The target is riboflavin synthase from Chloroflexota.

Target sequence: MFTGIIEEIGTVESLTEIDGGWSLTVQATTVLQGTEQGHSIAVNGACLTVTALTNSTFTVGLSPETLRRTNLGDLRIGDGVNLERSLAVNGRIGGHFVQGHVDGTGVITAFHPEGDSLWVTVATTPDLLRYIVPKGYIAVDGTSLTVVEVLPDVFTFMLVAYTQQHITLPRKPVGSRVNLEVDVLAKYVEKFIGEMPYAVRQR

Starting binder sequence: MTEDEILDEAQEKVKNDPKFKKLLQAVDQEQTFGNVRAIAKEGYKRAKERGIDVALSYIFFVTMDSLLGEWRAHQ

The two are predicted to dock like this:
């Protein structure tokens, strides 16, 4: 489990195709501390299992399913990636509950500066938008963010200057894919409403 | 009562309920309640659109219980 507070931006060191999937090696510093083989690291919000480490890198496997469902299939050597270690027992939740299970992708369609803040517009599908709520949470490339507006095809959020300096998103061009994980609480409420007997309706 | 007045009362009950104490110490309360209230309001709107008669405060408590369950599962 993660919180959506990015600890560092890693750098893609290598990508090697293995049996239809990929072996991804990432340069890092902060997230390597206390990390061992078998531990989990979120890479752009995708929970991945560490298969190898050095003093300056970690390696994870990317299944064909992960490559299809996430922007990790877009990665090239030298690209930045958002990194977060799994939450420690009794750790604080600086963002929200992020499982590291990417629900799908969106596309950056616009950036609009306002003072030192940055408005971001992301297009995605109706399947995800139904779980995206104004003033609710969403994880975008593993970053916990508060939604401002939800429109038929897009949602918006605002990055304060501090956040802009600590995540990859402001560096990405318009048209880039981003990983999206919707808030699990929105899924629970929708399930709760959907399971209510029809006969209690119309009051 | 307005929706915000209903949620203010429900929120105060949660803040005073011992079962939420440790969770509320682990999160940013203002931001977390803001999120839970937003989800509850949307759920209430959808329930009404579907003709479901459910109290807004009940949806808020269901949302809070779901949050507590997620937090406990990862302790």
């Amino acid at each position: 489990m993660f919180t959506g507070i990015i600890e560092e931006i890693g750098t893609v060191e290598s990508l090697t195709e293995i049996d239809g999937g990929w072996s991804l090696t990432v340069q890092a510093t902060t997230v390597l501390q206390g990390t061992e083989q078998g531990h989990s690291i979120a890479v752009n919000g995708a929970c991945l299992t560490v298969t190898a480490l050095t003093n300056s890198t970690f390696t994870v496997g990317l299944s064909p399913e992960t490559l299809r469902r996430t922007n990790l299939g877009d990665l090239r050597i030298g690209d930045g990636v958002n990194l977060e270690r799994s939450l420690a027992v009794n750790g604080r939740i600086g963002g929200h509950f992020v499982q590291g299970h990417v629900d799908g992708t969106g596309v950056i369609t616009a950036f609009h500066p306002e003072g030192d803040s940055l408005w971001v517009t992301v297009a995605t599908t109706p399947d995800l938008l139904r779980y995206i709520v104004p003033k609710g949470y969403i994880a975008v490339d593993g970053t916990s963010l508060t939604v401002v507006e939800v429109l038929p095809d897009v949602f918006t959020f605002m990055l304060v200057a501090y956040t802009q300096q600590h995540i990859t998103l402001p560096r990405k061009p318009v048209g880039s894919r981003v990983n999206l994980e919707v808030d699990v609480l929105a899924k629970y409420v929708e399930k709760f409403i959907g399971e209510m007997p029809y006969a209690v309706r119309q009051r | 009562m307005t929706e915000d007045e209903i949620l203010d009362e429900a929120q105060e009950k949660v803040k005073n309920d011992p079962k939420f104490k440790k969770l509320l110490q682990a999160v940013d309360q203002e931001q977390t309640f803001g999120n839970v209230r937003a989800i509850a309001k949307e759920g209430y709107k959808r329930a009404k659109e579907r003709g479901i008669d459910v109290a807004l405060s009940y949806i808020f408590f269901v949302t809070m219980d779901s949050l507590l369950g997620e937090w406990r599962a990862h302790q």

All structures and outcomes here are computed, with the effect of each swap judged from a predicted interface rather than measured.

The first variant changes binder alanine 38 to glutamate and isoleucine 52 to tyrosine. In the template, the best design so far, Ala38 on helix 3 rests against the target's Lys135, and Ile52, in the following loop, against its Ile193 and Met196. Predicted binding is sharply reduced. Both new side chains keep the same partners, so the contacts do not explain the loss, and either swap could be responsible.

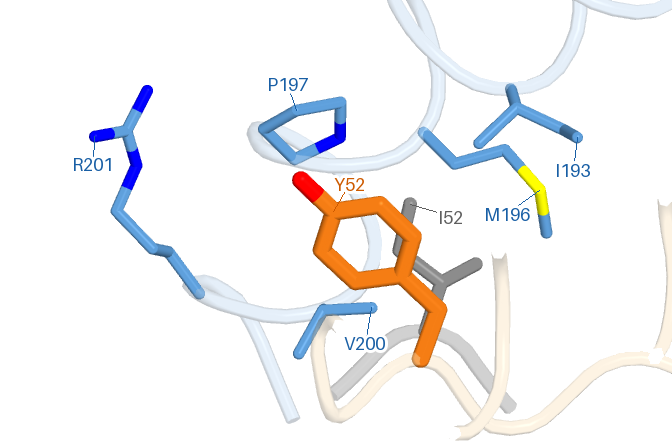
Isoleucine 52 to tyrosine near target Ile193 and Met196, with the old side chain gray, the new one orange and target residues blue. Each close-up shows one of several predicted models, with close polar atoms joined by dashes; the discussion ignores those that don't recur across predictions.

Next, binder glycine 51 goes to arginine and leucine 67 to tyrosine. Gly51 is a loop residue with no consistent partner, while Leu67 on helix 4 touches the target's Phe97 and Leu185. The variant ranks far lower and cannot be placed reliably on the target. The loop may need glycine's flexibility, or the hydrophobic patch may not accommodate a larger, more polar side chain.

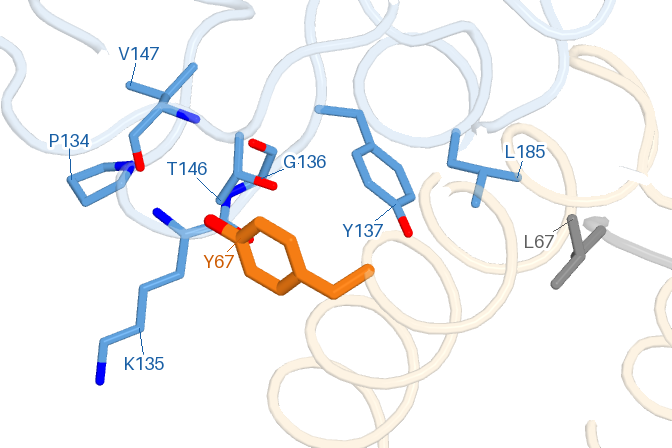
Leucine 67 to tyrosine, overlaid on the template's pose, near target Lys135, Tyr137 and Leu185.

Binder alanine 38 to tryptophan, tried alone, replaces the methyl group beside the target's Lys135 with a double ring. The swap is predicted to be strongly deleterious. No dependable binding mode emerges, perhaps because helix 3 lies too close to the target here to admit such bulk.

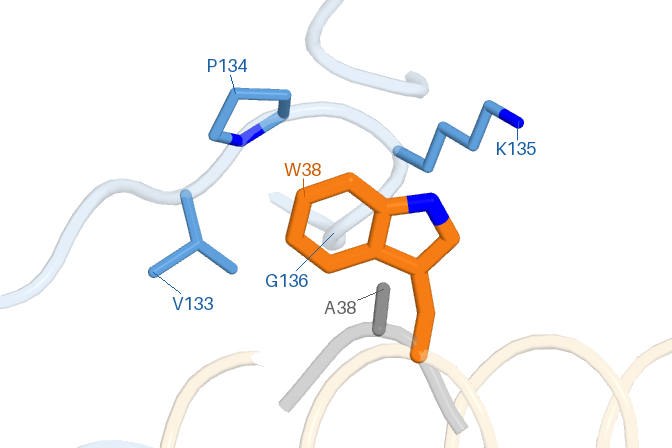
Alanine 38 to tryptophan beside target residues Val133 to Gly136.

Binder valine 54 to methionine lengthens a loop side chain that touches the target's Met196. This variant underperforms in silico. Met54 keeps that contact and also reaches the target's Phe192, so an added contact is no guarantee of a gain. One possible cost is holding a more flexible side chain in place.

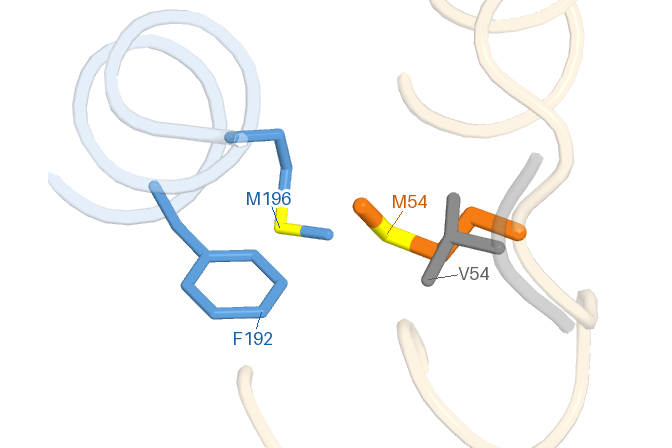
Valine 54 to methionine with target Phe192 and Met196.

On binder helix 3, arginine 46 goes to glutamate and arginine 50 to valine. Both arginines form salt bridges with the target's Glu190, and Arg46 also hydrogen bonds to the backbone of target Arg130. Predicted binding is greatly reduced, and the binder's placement becomes uncertain. Removing both positive charges and introducing a negative one probably turns attraction to Glu190 into repulsion, though the swaps cannot be weighed separately.

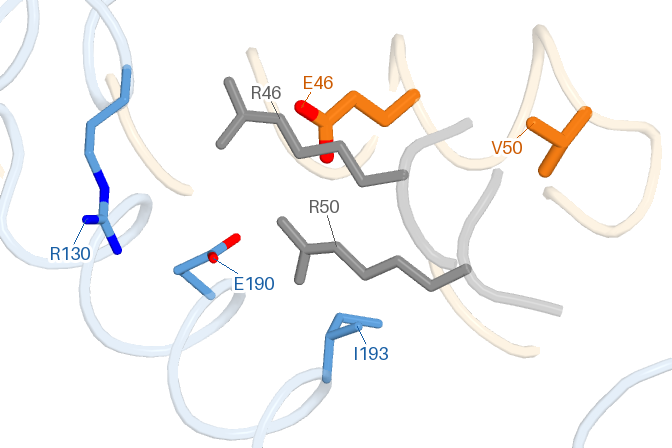
Arginine 46 to glutamate and arginine 50 to valine, overlaid on the template's pose, near target Arg130, Glu190 and Ile193.

Binder asparagine 35 to tryptophan alters a helix 3 residue that lies against the target's Gly136 and Tyr137 and hydrogen bonds to its Asp183. It ranks far below the template. The modelled complex is unreliable, which suggests that a large ring cannot stand in for a small amide at this polar site.

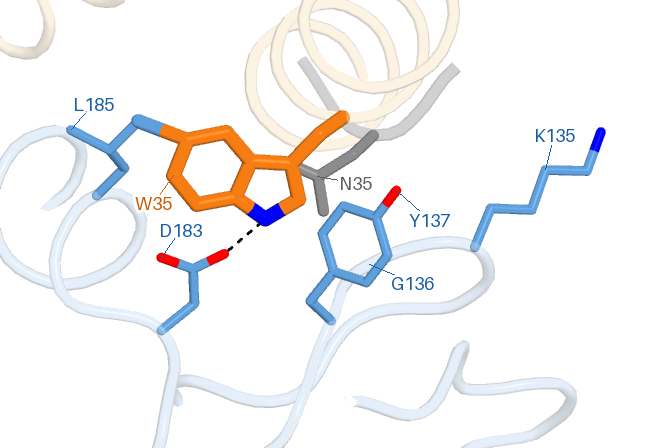
Asparagine 35 to tryptophan among target Gly136, Tyr137 and Asp183.

Binder arginine 50 to lysine keeps the positive charge at a position paired with the target's Glu190. The swap is predicted to be deleterious. Lys50 loses the salt bridge and only grazes the target's Ile193 and Tyr198. Charge alone seems insufficient, and arginine's longer reach and broad guanidinium group may be what engage the glutamate.

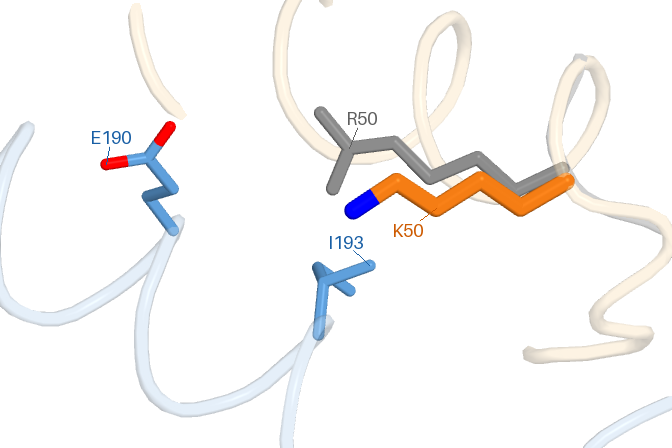
Arginine 50 to lysine near target Glu190 and Ile193.

Another variant combines binder glycine 34 to arginine with serine 66 to phenylalanine. Gly34 on helix 3 just brushes the target's Lys135, and Ser66 on helix 4 touches its Tyr188. Predicted binding is improved, and this variant becomes the template.

Arg34 hydrogen bonds to the backbone of target Lys135 and to Thr146, which it also lies against. Phe66 spreads across the target's Val184, Leu185 and Tyr188. Meanwhile, binder Glu70 loses contact with Val184 and Tyr188, including its hydrogen bond to the tyrosine. The new polar links, the wider hydrophobic cover, or both may outweigh that loss.

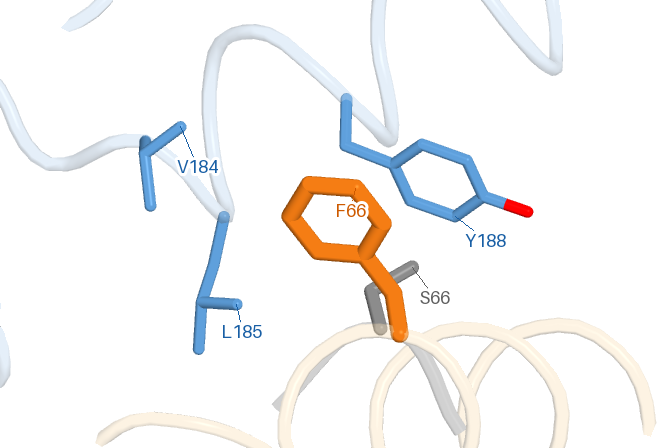
Serine 66 to phenylalanine with target Val184, Leu185 and Tyr188.

Binder alanine 38 to tryptophan is now tried on the new template, again at the contact with target Lys135. The variant underperforms heavily in silico. This time Trp38 is modelled against Lys135, but it gains no other partner. Every variant that enlarges this residue has ranked far lower, consistent with a shortage of room.

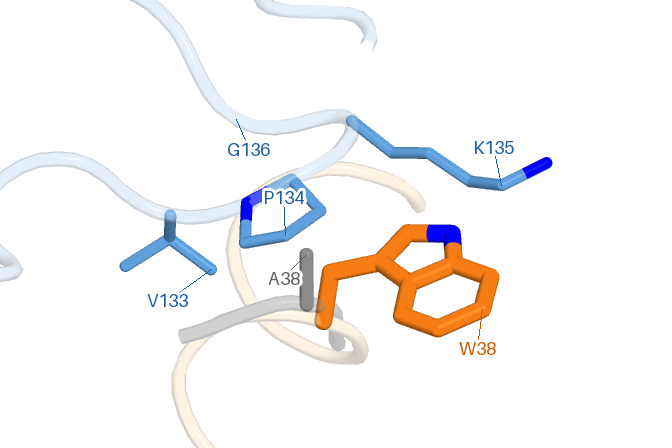
Alanine 38 to tryptophan on the new template, beside target residues Val133 to Gly136.

Binder alanine 26 to leucine comes with isoleucine 52 to leucine. Ala26 on helix 2 makes a backbone-to-backbone hydrogen bond with the target's Ile93, and Ile52 contacts its Ile193 and Met196. Together they are predicted to be highly deleterious, leaving no trustworthy arrangement of the complex. Extra bulk at 26 could disturb the backbone pairing, or position 52 could depend on isoleucine's particular branching.

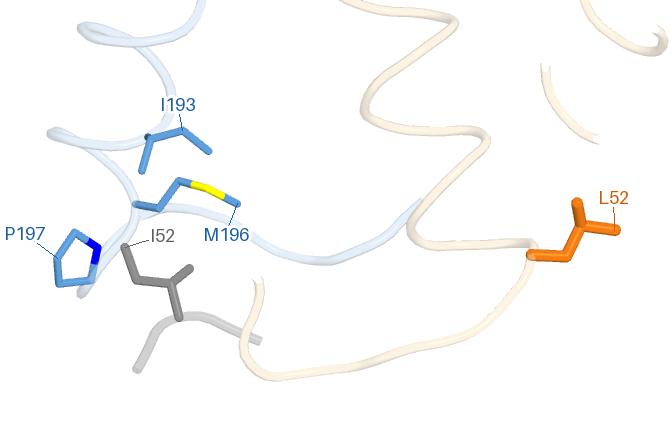
Isoleucine 52 to leucine, overlaid on the template's pose, near target Ile193, Met196 and Pro197.

Binder asparagine 35 to aspartate keeps the shape but adds a charge. In this template, Asn35 rests on the target's Tyr137 and hydrogen bonds to its backbone and to Asp183. The variant ranks much lower. Asp35 retains the Tyr137 contacts but loses the bond to Asp183 and puts a negative charge beside it, so repulsion is the likely cause.

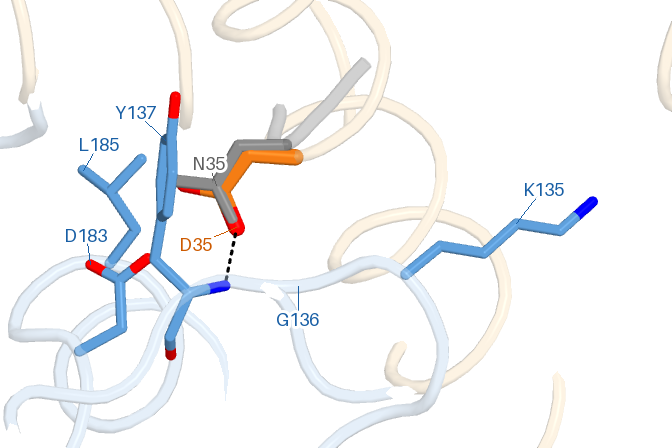
Asparagine 35 to aspartate near target Tyr137 and Asp183.

Binder asparagine 35 to lysine offers the opposite charge to the same target residues, Tyr137 and Asp183. Predicted binding is severely reduced, with no well-defined placement. Although lysine could in principle pair with aspartate, it may be too long. The tryptophan, aspartate and lysine results together point to a need for a compact, neutral hydrogen-bonding group.

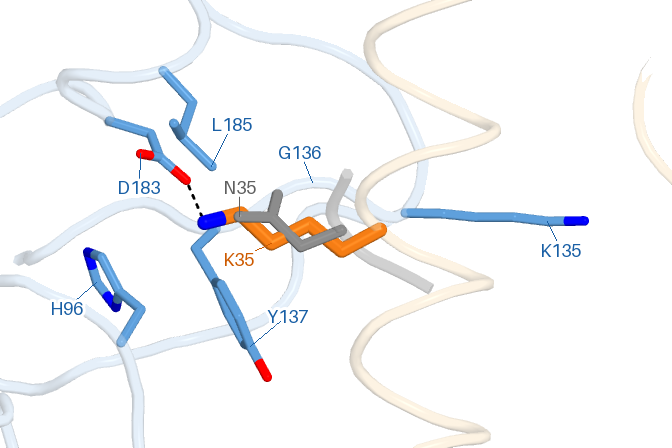
Asparagine 35 to lysine near target His96, Tyr137 and Asp183.

On binder helix 3, glutamine 31 goes to lysine and glutamate 42 to serine. Gln31 lightly touches the target's Tyr137 and Thr146, and Glu42 lies against its Val133. The pair ranks far beneath the template, and the prediction gives no reliable complex. Serine may be too short to cover Val133, or the shift toward positive charge may be unfavorable, but the cause is unresolved.

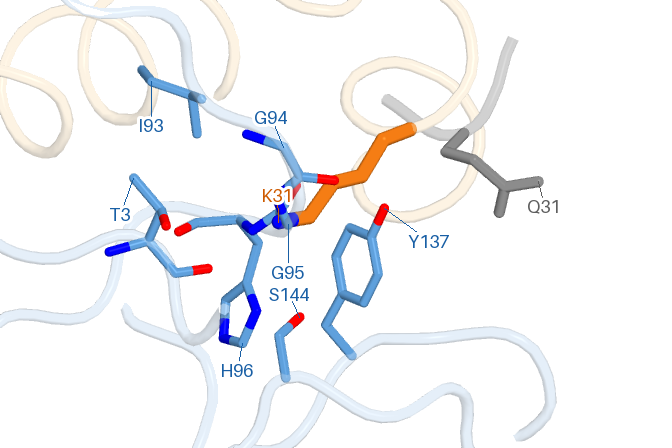
Glutamine 31 to lysine, overlaid on the template's pose, near target Ile93, His96 and Tyr137.

Binder isoleucine 39 to alanine is paired with alanine 47 to leucine, both on helix 3. Ile39 nestles against the target's Leu185, Ala186 and Val189, while Ala47 meets its Ile193. In silico, the variant underperforms by a wide margin. Its position on the target is uncertain, plausibly because one swap leaves a hydrophobic cavity or the other crowds a close contact.

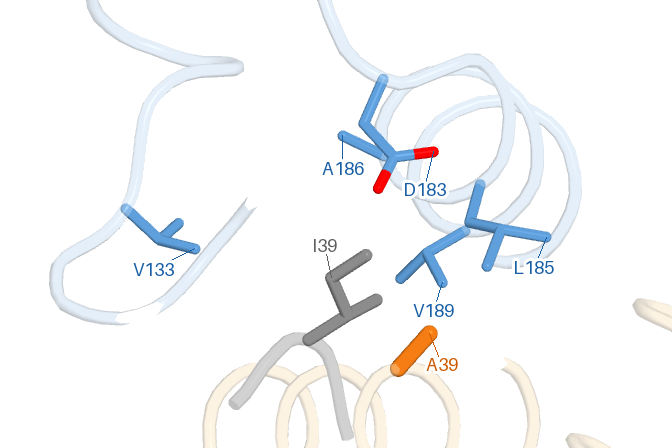
Isoleucine 39 to alanine near target Leu185, Ala186 and Val189.

Binder glutamate 70 to leucine changes a helix 4 residue that, in this template, touches only the target's Phe97. The swap is predicted to be beneficial and is kept. Leu70 stays on Phe97, and binder His74 now touches the target's Leu87 and hydrogen bonds to its backbone. With the glutamate's bond to Tyr188 already gone, a nonpolar side chain probably suits the aromatic neighbor better than a charged one.

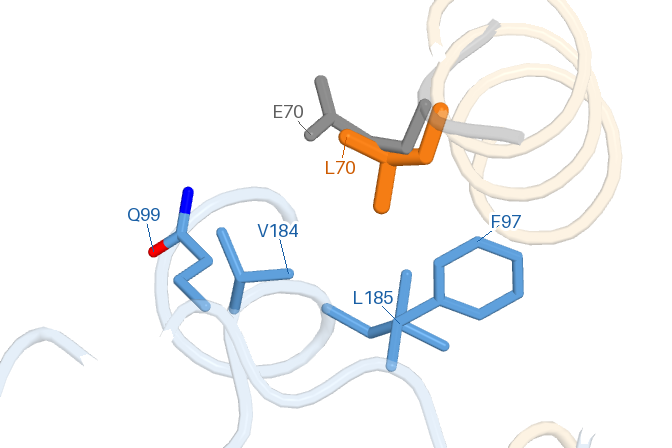
Glutamate 70 to leucine with target Phe97, Gln99, Val184 and Leu185.

This variant is the best overall. It carries glycine 34 to arginine, serine 66 to phenylalanine and glutamate 70 to leucine, and it ranks far higher than the starting design in the predictions.

Final binder sequence: MTEDEILDEAQEKVKNDPKFKKLLQAVDQEQTFRNVRAIAKEGYKRAKERGIDVALSYIFFVTMDFLLGLWRAHQ

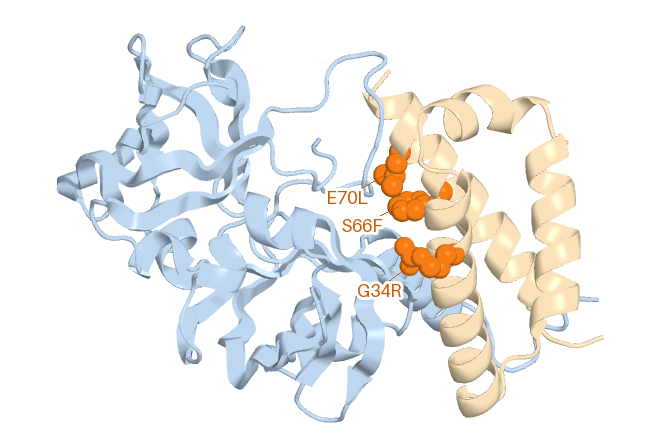
The final complex, with the target pale blue, the binder pale orange and the changed side chains as orange spheres.

The predictions favor a binder that covers the target's helix from Val184 to Ile193, and nearby Phe97 and Met196, with well-fitted hydrophobic side chains. In the best design, these include binder Ile39, Ile52, Val54, Phe66, Leu67 and Leu70. The polar contacts appear to need specific partners: asparagine at binder position 35 for target Asp183 and Tyr137, arginines at 46 and 50 for Glu190, and possibly arginine at 34 for Thr146 and the Lys135 backbone. Backbone hydrogen bonds from binder Ala26 and Asp53 to target Ile93 and Val200 also persist from start to finish.

The predictions disfavor bulk at binder position 38, charge or bulk at 35, lysine at 50 and methionine at 54. Swaps at 26, 31, 39, 42, 46, 47, 51, 52 and 67 rank lower only as parts of pairs, so their individual tolerances remain open.